The target was J5692_05175, a UPF0102 family protein from Bacteroidales, and the sequence used may represent a single domain of it. The binder was a 119-residue nanobody, numbered sequentially along its chain rather than by an antibody convention.

Target sequence: MDATGKRGEDAAALWLESRGHSILSRNWRGGRVELDIVSIDPEGIHFVEVKSRTAPVMADPAVNVNYAKQQHLVAAARKWLKGNPAFGDHEIFFDIITVIFDHKETHINYYRQAFIPTYA

Starting nanobody: QVQLVESGGGLVQAGGSLRLSCGASGTTSGIVSMGWYRQASGKQRELVASIFTNGLLLYADSVKGRFTISRDNAKNTVYLQMNSLKPEDTAVYYCKAIRLVDGPFVAYWGQGTQVTVSS

A model of the two together, with the target as the first chain:
């Protein structure tokens, strides 16, 4: 992860904490899968993807998650949960945080539940 | 290893109050949360309340407004103040600690303390 990505993830983690989350994992790797941030709040466990950019931007970063990316994130989340059964009794969410660095300001947008996995 | 010792359970009439306490000892570095679960006869163990080191509080919907979890400033001890108790609160209450040192999170459980609420 490059310096801009690290700055963005640091900012996202601090923002999540300020909004009542506790950070469980950062930059987690489970074999071939990875997760940017895993956090917990009163509603459950959040698997948070961080997208960072330096201003100017033409539009907000895309927050739609295509099916292939959704499958990869779900696989990563399942592996994290299997490795951490201490947290197996919580609801799970897949979120996106966008971080835009703009001169002296940092702009953060949080997209809670950016997608819902389709499972029976 | 973390050892958890619960106390404060007992028999109480509906509408009454109890205060549970749970002390953690042993290798307590890396504890990220402590809390309470309960298991009524014939039912699955369920979260009641949990407190994280950053102050995050989790409560089951069924106990919100009636139960309060807190942590001793001397740390490694948590309390559950249970007010306005109902017969439905009858269960064995287990203390749980979650610890992270180097690897996955590990849960530790106490032996449980019985809470019985009579009508």
């Amino acid at each position: 992860m490059d310096a801009t990505g690290k700055r963005g993830e640091d900012a996202a983690a601090l923002w999540l904490e300020s909004r009542g989350h506790s950070i469980l994992s950062r930059n987690w790797r489970g074999g071939r899968v990875e997760l940017d941030i895993v956090s917990i709040d009163p509603e459950g466990i959040h698997f948070v993807e961080v997208k960072s950019r330096t201003a100017p931007v033409m539009a907000d970063p895309a927050v739609n998650v295509n099916y292939a990316k959704q499958q990869h994130l779900v696989a990563a989340a399942r592996k994290w949960l299997k490795g951490n059964p201490a947290f197996g009794d919580h609801e799970i969410f897949f979120d996106i945080i966008t971080v835009i660095f703009d001169h002296k300001e940092t702009h953060i947008n949080y997209y809670r539940q950016a997608f819902i996995p389709t499972y029976a | 290893q973390v050892q958890l010792v619960e106390s404060g359970g007992g028999l109480v009439q509906a509408g009454g109050s109890l205060r549970l306490s749970c002390g953690a000892s042993g290798t307590t570095s890396g504890i990220v949360s402590m809390g309470w679960y309960r298991q009524a006869s014939g039912k699955q163990r369920e979260l009641v309340a949990s407190i994280f080191t950053n102050g995050l509080l989790l409560y089951a919907d069924s106990v919100k407004g009636r139960f309060t979890i807190s942590r001793d400033n001397a740390k490694n001890t948590v309390y559950l103040q249970m007010n306005s108790l109902k017969p439905e609160d009858t269960a064995v209450y287990y203390c749980k600690a979650i610890r992270l040192v180097d690897g996955p999170f590990v849960a530790y459980w106490g032996q449980g303390t019985q809470v019985t609420v009579s009508s």

The site on the target combined strand residues, including Ser22, Leu24 and Ile40, with helical Trp80 and Gly83 and with loop residues such as Pro42, Asn84, Ala86, Phe87, Asp89 and His90. Each candidate was made from the running best, initially the starting nanobody, and compared with it. All structures, and all judgments of whether binding rose or fell, were computed rather than measured.

## Candidate 1: position 98

The mutation p.Ile98Phe replaced a CDR3 residue that rested against target Ala86 and Phe87. Against the target, this form was predicted to perform far worse than the running best. No reliable binding pose emerged. The rigid ring may have been too bulky for a space that suited isoleucine.

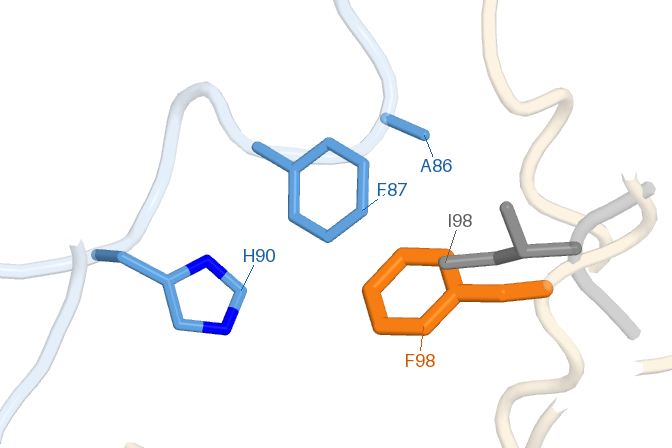
The p.Ile98Phe mutation near target Ala86, Phe87 and His90, with the old side chain gray, the new one orange and target residues blue. The close-ups each come from a single predicted structure, whose polar contacts are dashed; some don't hold up in repeat predictions, and the text doesn't count them.

## Candidate 2: positions 57 and 105

In p.Leu57Tyr/p.Phe105Tyr, the original CDR2 leucine only grazed target Pro42. The CDR3 phenylalanine lay against target Leu24, Trp80 and Phe87, and its backbone hydrogen-bonded to Asn84. The modelled interaction with the target suffered severely. The complex could not be placed with confidence, and this pair alone could not show which tyrosine was responsible.

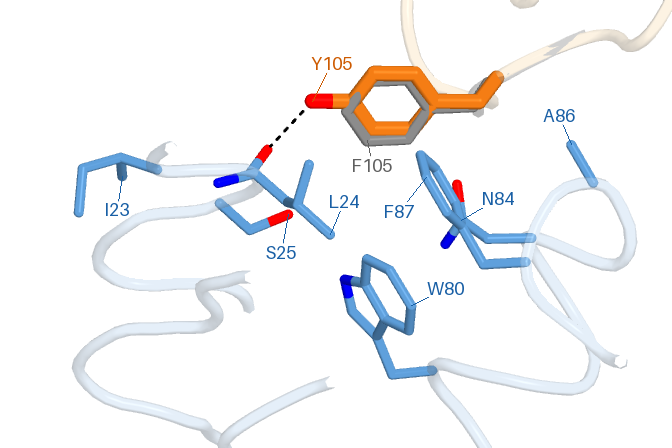
The p.Phe105Tyr mutation with target Leu24, Trp80, Asn84 and Phe87.

## Candidate 3: positions 58 and 105

The pair p.Leu58Met/p.Phe105Tyr combined the same CDR3 mutation with replacement of a CDR2 leucine that contacted target Pro42. The model indicated improved binding, and this candidate became the running best.

Met58 retained Pro42 and also reached target Ile40 and His90, plausibly because its side chain was longer and more flexible. Tyr105 kept the phenylalanine's contacts and added a hydrogen bond to the backbone of target Leu24. Either mutation could have supplied the gain. Since Tyr105 was accommodated here, Tyr57 became the likelier cause of the previous loss.

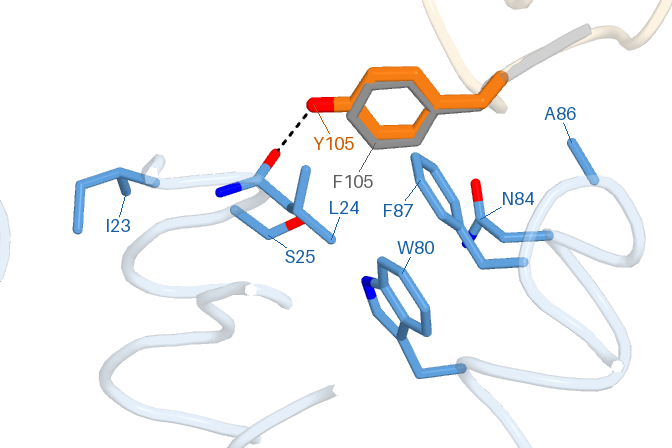
The p.Phe105Tyr mutation among target Leu24, Ser25, Trp80, Asn84 and Phe87.

## Candidate 4: positions 58 and 105

Next, p.Met58Asp/p.Tyr105Gly removed the methionine beside target Ile40, Pro42 and His90 and the ring beside Leu24, Trp80 and Phe87. With these mutations, the binder was predicted to hold the target far less firmly. It adopted no dependable pose. Aspartate brought charge to a largely nonpolar patch and glycine left no side chain to fill the ring's place, so either could have been damaging.

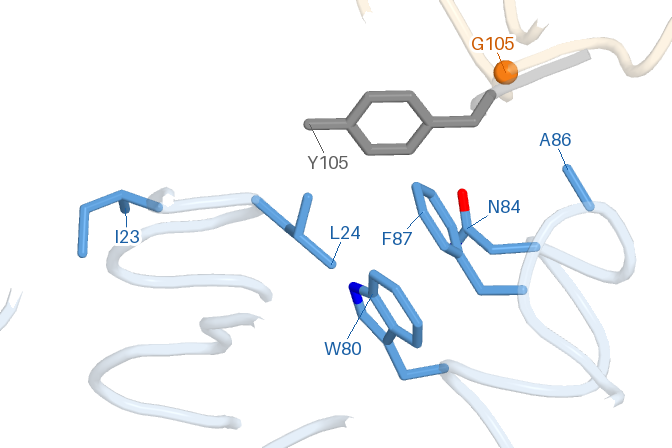
The p.Tyr105Gly mutation, laid onto the earlier design's pose, near target Leu24, Trp80 and Phe87.

## Candidate 5: position 56

The mutation p.Leu56Phe altered a CDR2 residue nestled against target Ile40, Asp41 and Pro42. This form performed far worse than the running best in the prediction. Its placement on the target was uncertain. Phenylalanine preserved hydrophobicity, which suggested that size or shape also mattered here.

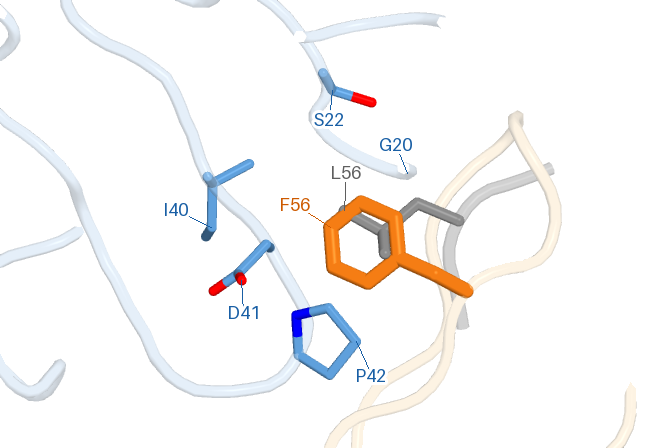
The p.Leu56Phe mutation near target Ile40, Asp41 and Pro42.

## Candidate 6: position 98

In p.Ile98Arg, arginine replaced the isoleucine touching target Ala86 and Phe87. The computed interaction suffered greatly, and no convincing complex formed. A long, charged side chain was probably ill suited to these nonpolar neighbors. Together with the phenylalanine result, this pointed to a need for a compact hydrophobic residue.

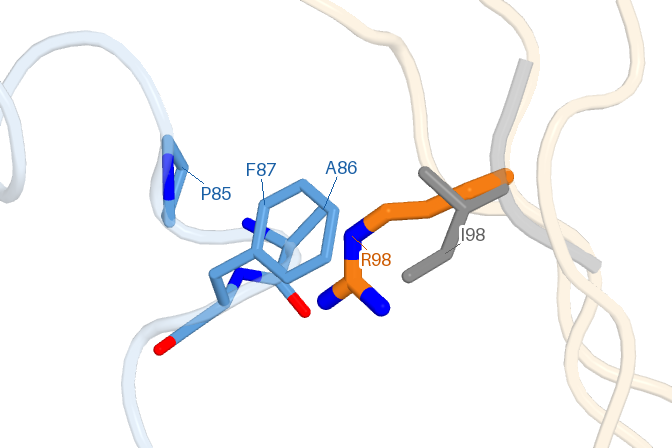
The p.Ile98Arg mutation, laid onto the earlier design's pose, beside target Pro85, Ala86 and Phe87.

## Candidate 7: positions 104 and 105

The pair p.Pro104Tyr/p.Tyr105His changed adjacent CDR3 residues. The proline had brushed target Gly83 and Asn84, while the tyrosine had engaged Leu24, Trp80, Asn84 and Phe87. The model indicated impaired binding.

Tyr104 settled against Gly83. His105 kept the hydrogen bond to the Leu24 backbone and made further contact with Asn84, but no longer reached Trp80. Losing that aromatic neighbor may have outweighed the additions, although the two mutations were not separated here.

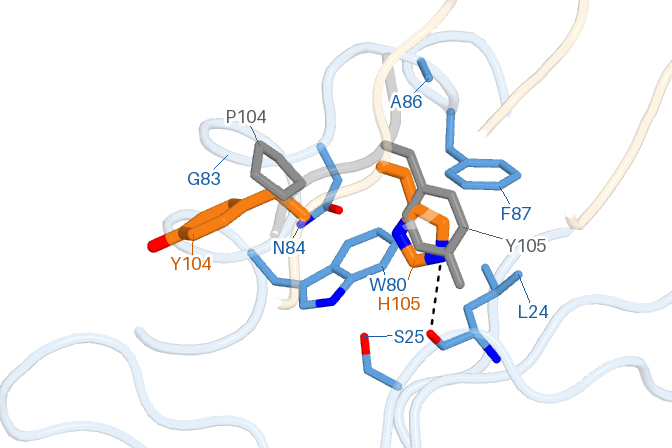
The p.Pro104Tyr/p.Tyr105His mutations with target Leu24, Trp80, Gly83, Asn84 and Phe87.

## Candidate 8: position 105

The mutation p.Tyr105Leu put an aliphatic side chain where the ring had met target Leu24, Trp80 and Phe87. With leucine, the binder was expected to hold the target much less firmly. No trustworthy pose remained. Hydrophobicity alone seemed insufficient, perhaps because this surface called for a flat ring.

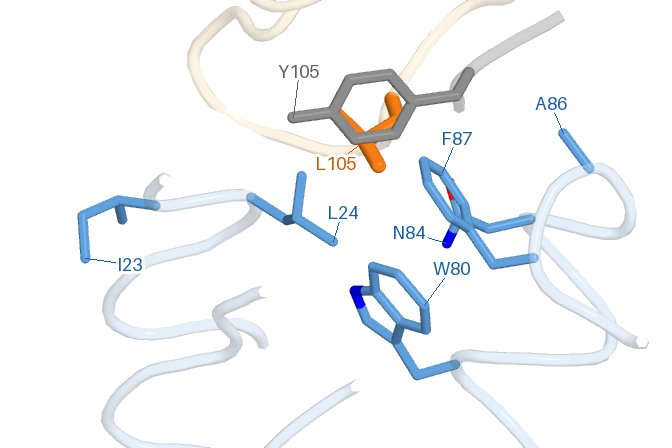
The p.Tyr105Leu mutation near target Leu24, Trp80 and Phe87.

## Candidate 9: position 56

In p.Leu56Gln, a polar amide replaced the leucine against target Ile40, Asp41 and Pro42. The predicted performance fell far below that of the running best, with no well-defined pose. Glutamine was similar in size but less hydrophobic, so the position appeared to need both leucine's shape and its nonpolar character.

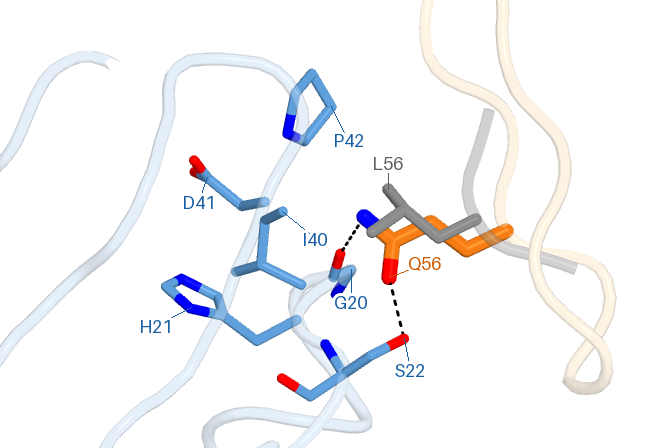
The p.Leu56Gln mutation beside target Ser22, Ile40, Asp41 and Pro42.

## Candidate 10: positions 53 and 57

The pair p.Thr53Ser/p.Leu57Thr changed CDR2 residues at the margin of the interface. Thr53 had no persistent target contact, and Leu57 only skimmed target Pro42. The modelled interaction suffered heavily, leaving the binder without a credible placement. Direct contacts did not explain this, though either mutation might have disturbed the loop's conformation.

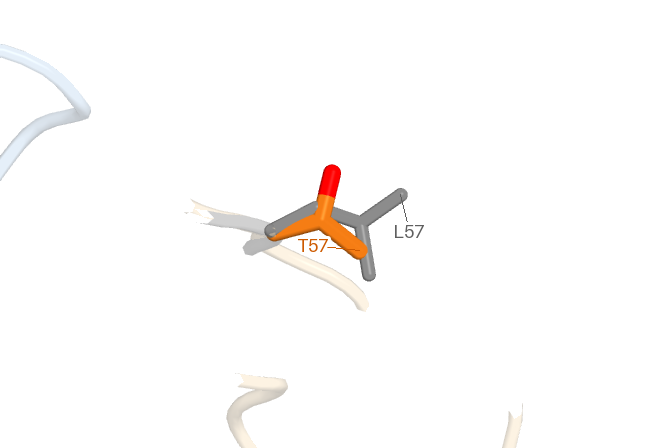
The p.Leu57Thr mutation, with no target residue close enough to be drawn.

## Candidate 11: position 105

The mutation p.Tyr105Thr retained a hydroxyl group but removed the ring that lay against target Leu24, Trp80 and Phe87. The model indicated severely impaired binding and yielded no reliable complex. Threonine was presumably too short either to cover these residues or to reach the Leu24 backbone.

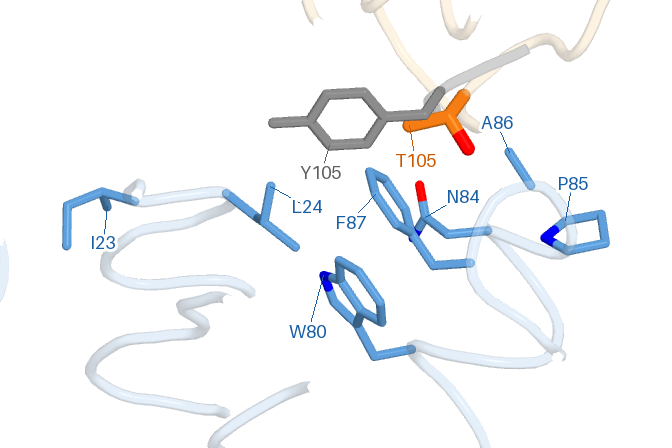
The p.Tyr105Thr mutation, laid onto the earlier design's pose, near target Leu24, Trp80 and Phe87.

## Candidate 12: position 54

In p.Asn54Ser, the outgoing CDR2 asparagine had touched target Ser22 and hydrogen-bonded to the backbone of His21. With serine, the binder was predicted to hold the target more firmly, and this candidate became the running best. Ser54 gave up the His21 bond and hydrogen-bonded to Ser22 instead. The shorter polar side chain probably fitted more comfortably against the strand.

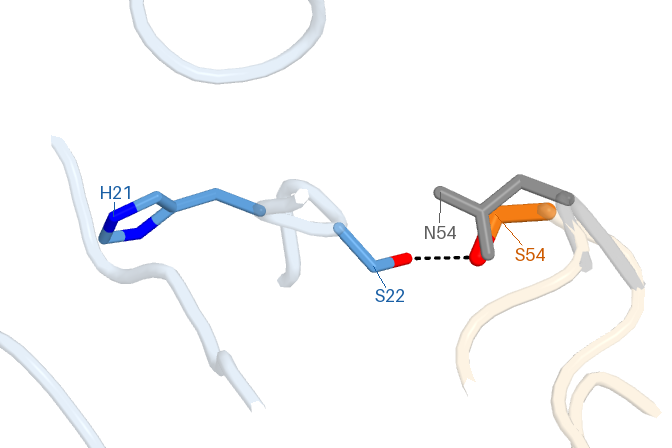
The p.Asn54Ser mutation beside target His21 and Ser22.

## Candidate 13: position 57

The mutation p.Leu57Phe enlarged the residue in glancing contact with target Pro42. This form was computed to perform worse than the running best. Phe57 still only grazed Pro42, so the contacts offered no explanation. Every candidate altered at this position had lost ground, hinting that leucine supported CDR2 itself.

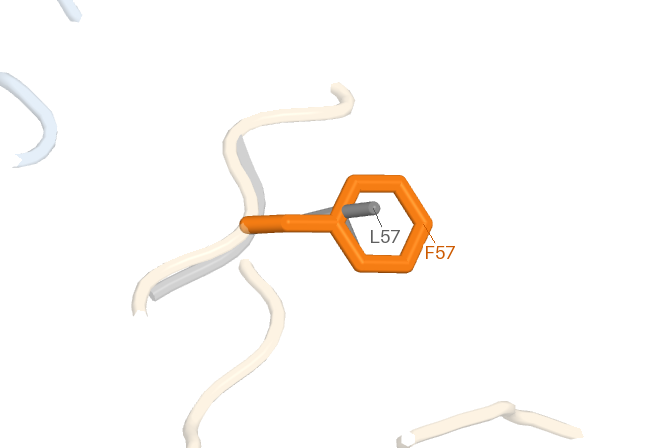
The p.Leu57Phe mutation, with no target residue near enough to appear.

## Candidate 14: position 56

The mutation p.Leu56Phe was tried again, now alongside Ser54, at the leucine contacting target Ile40, Asp41 and Pro42. The predicted interaction suffered badly, and the pose was again unresolved. A smaller residue at nearby position 54 had apparently not made room for the ring.

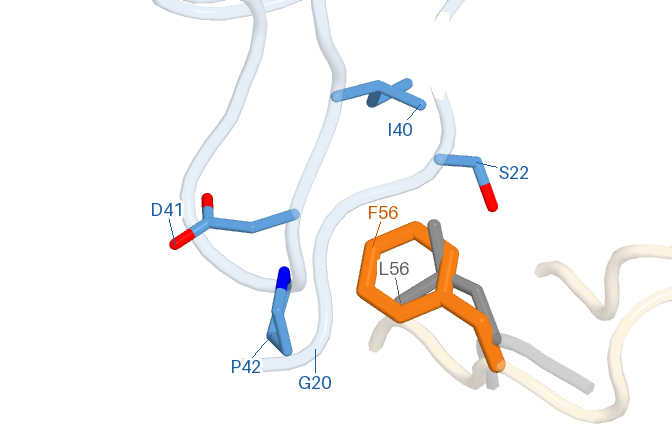
The p.Leu56Phe mutation with target Ser22, Ile40, Asp41 and Pro42.

## Candidate 15: position 104

In p.Pro104Ser, serine replaced the proline that lightly touched target Gly83 and Asn84. The model indicated improved binding, and this candidate became the running best. Ser104 remained just as peripheral, but neighboring Tyr105 now also pressed against Asn84. Removing proline's backbone constraint may have let CDR3 settle closer to the target.

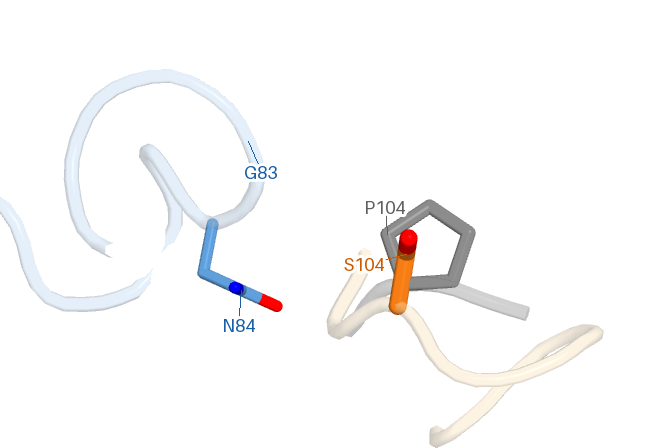
The p.Pro104Ser mutation near target Gly83 and Asn84.

## Candidate 16: position 54

The mutation p.Ser54His replaced the serine hydrogen-bonded to target Ser22. With histidine, the binder was predicted to hold the target far less firmly. His54 lost the bond and made only slight contact with Ser22. The order of serine, then asparagine, then histidine suggested a preference for a small polar residue.

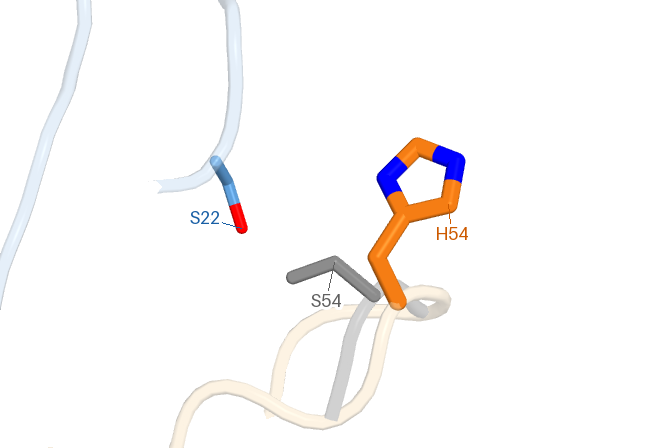
The p.Ser54His mutation beside target Ser22.

## Candidate 17: position 105

Here p.Tyr105His was tested alone, replacing the tyrosine that contacted target Leu24, Trp80, Asn84 and Phe87. This form was predicted to perform worse than the running best.

His105 added a hydrogen bond to Asn84 but lost both Trp80 and the bond to the Leu24 backbone. A salt bridge between binder Lys96 and target Asp89 also disappeared. Both histidine candidates kept a defined pose yet missed Trp80, suggesting that a smaller, more polar ring was only a partial substitute.

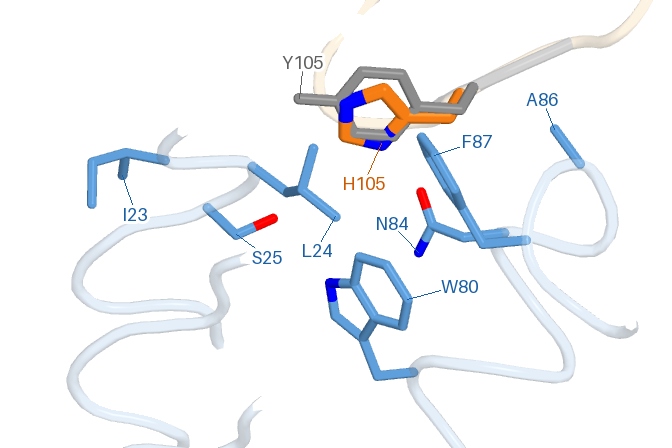
The p.Tyr105His mutation among target Leu24, Trp80, Asn84 and Phe87.

## The final design and the target's preferences

Candidate 15, carrying p.Asn54Ser/p.Leu58Met/p.Pro104Ser/p.Phe105Tyr, was the overall best. It was predicted to bind far better than the starting nanobody, with a confidently modelled interface.

Final nanobody: QVQLVESGGGLVQAGGSLRLSCGASGTTSGIVSMGWYRQASGKQRELVASIFTSGLLMYADSVKGRFTISRDNAKNTVYLQMNSLKPEDTAVYYCKAIRLVDGSYVAYWGQGTQVTVSS

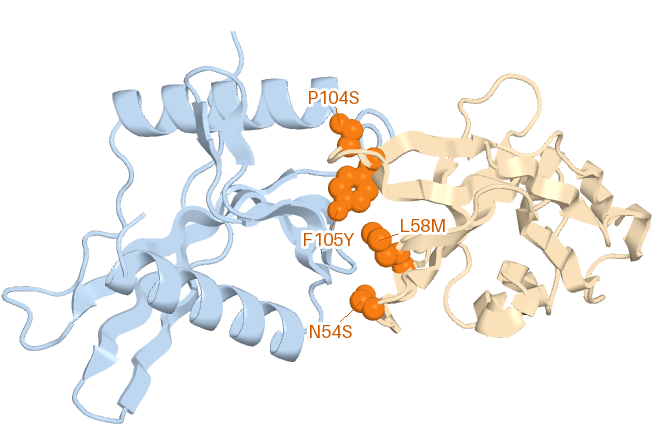
The whole final complex, with the target pale blue, the binder pale orange and the side chains that differ from the start shown as orange spheres.

In CDR3, the predictions favored a large aromatic residue at position 105 against target Leu24, Trp80 and Phe87, with tyrosine also bonding to the Leu24 backbone. They preferred isoleucine at 98, beside target Ala86 and Phe87, and serine over proline at 104. In CDR2, they favored a small polar residue at 54 facing target Ser22, and leucine at 56 against target Ile40 and Pro42. Methionine at 58 extended that contact to His90, although its benefit was never separated from that of Tyr105.

Binder Tyr37 and Lys96 bonded to target Asp89, Phe52 lay against Ile40 and Phe87, and Ala107 touched Ala86, but none of these binder positions was varied. The predictions argued against bulk or charge at 98, an aromatic or polar residue at 56, a large ring at 54, and histidine or a nonaromatic residue at 105. They also favored leaving Leu57 in place, despite how little of the target it touched.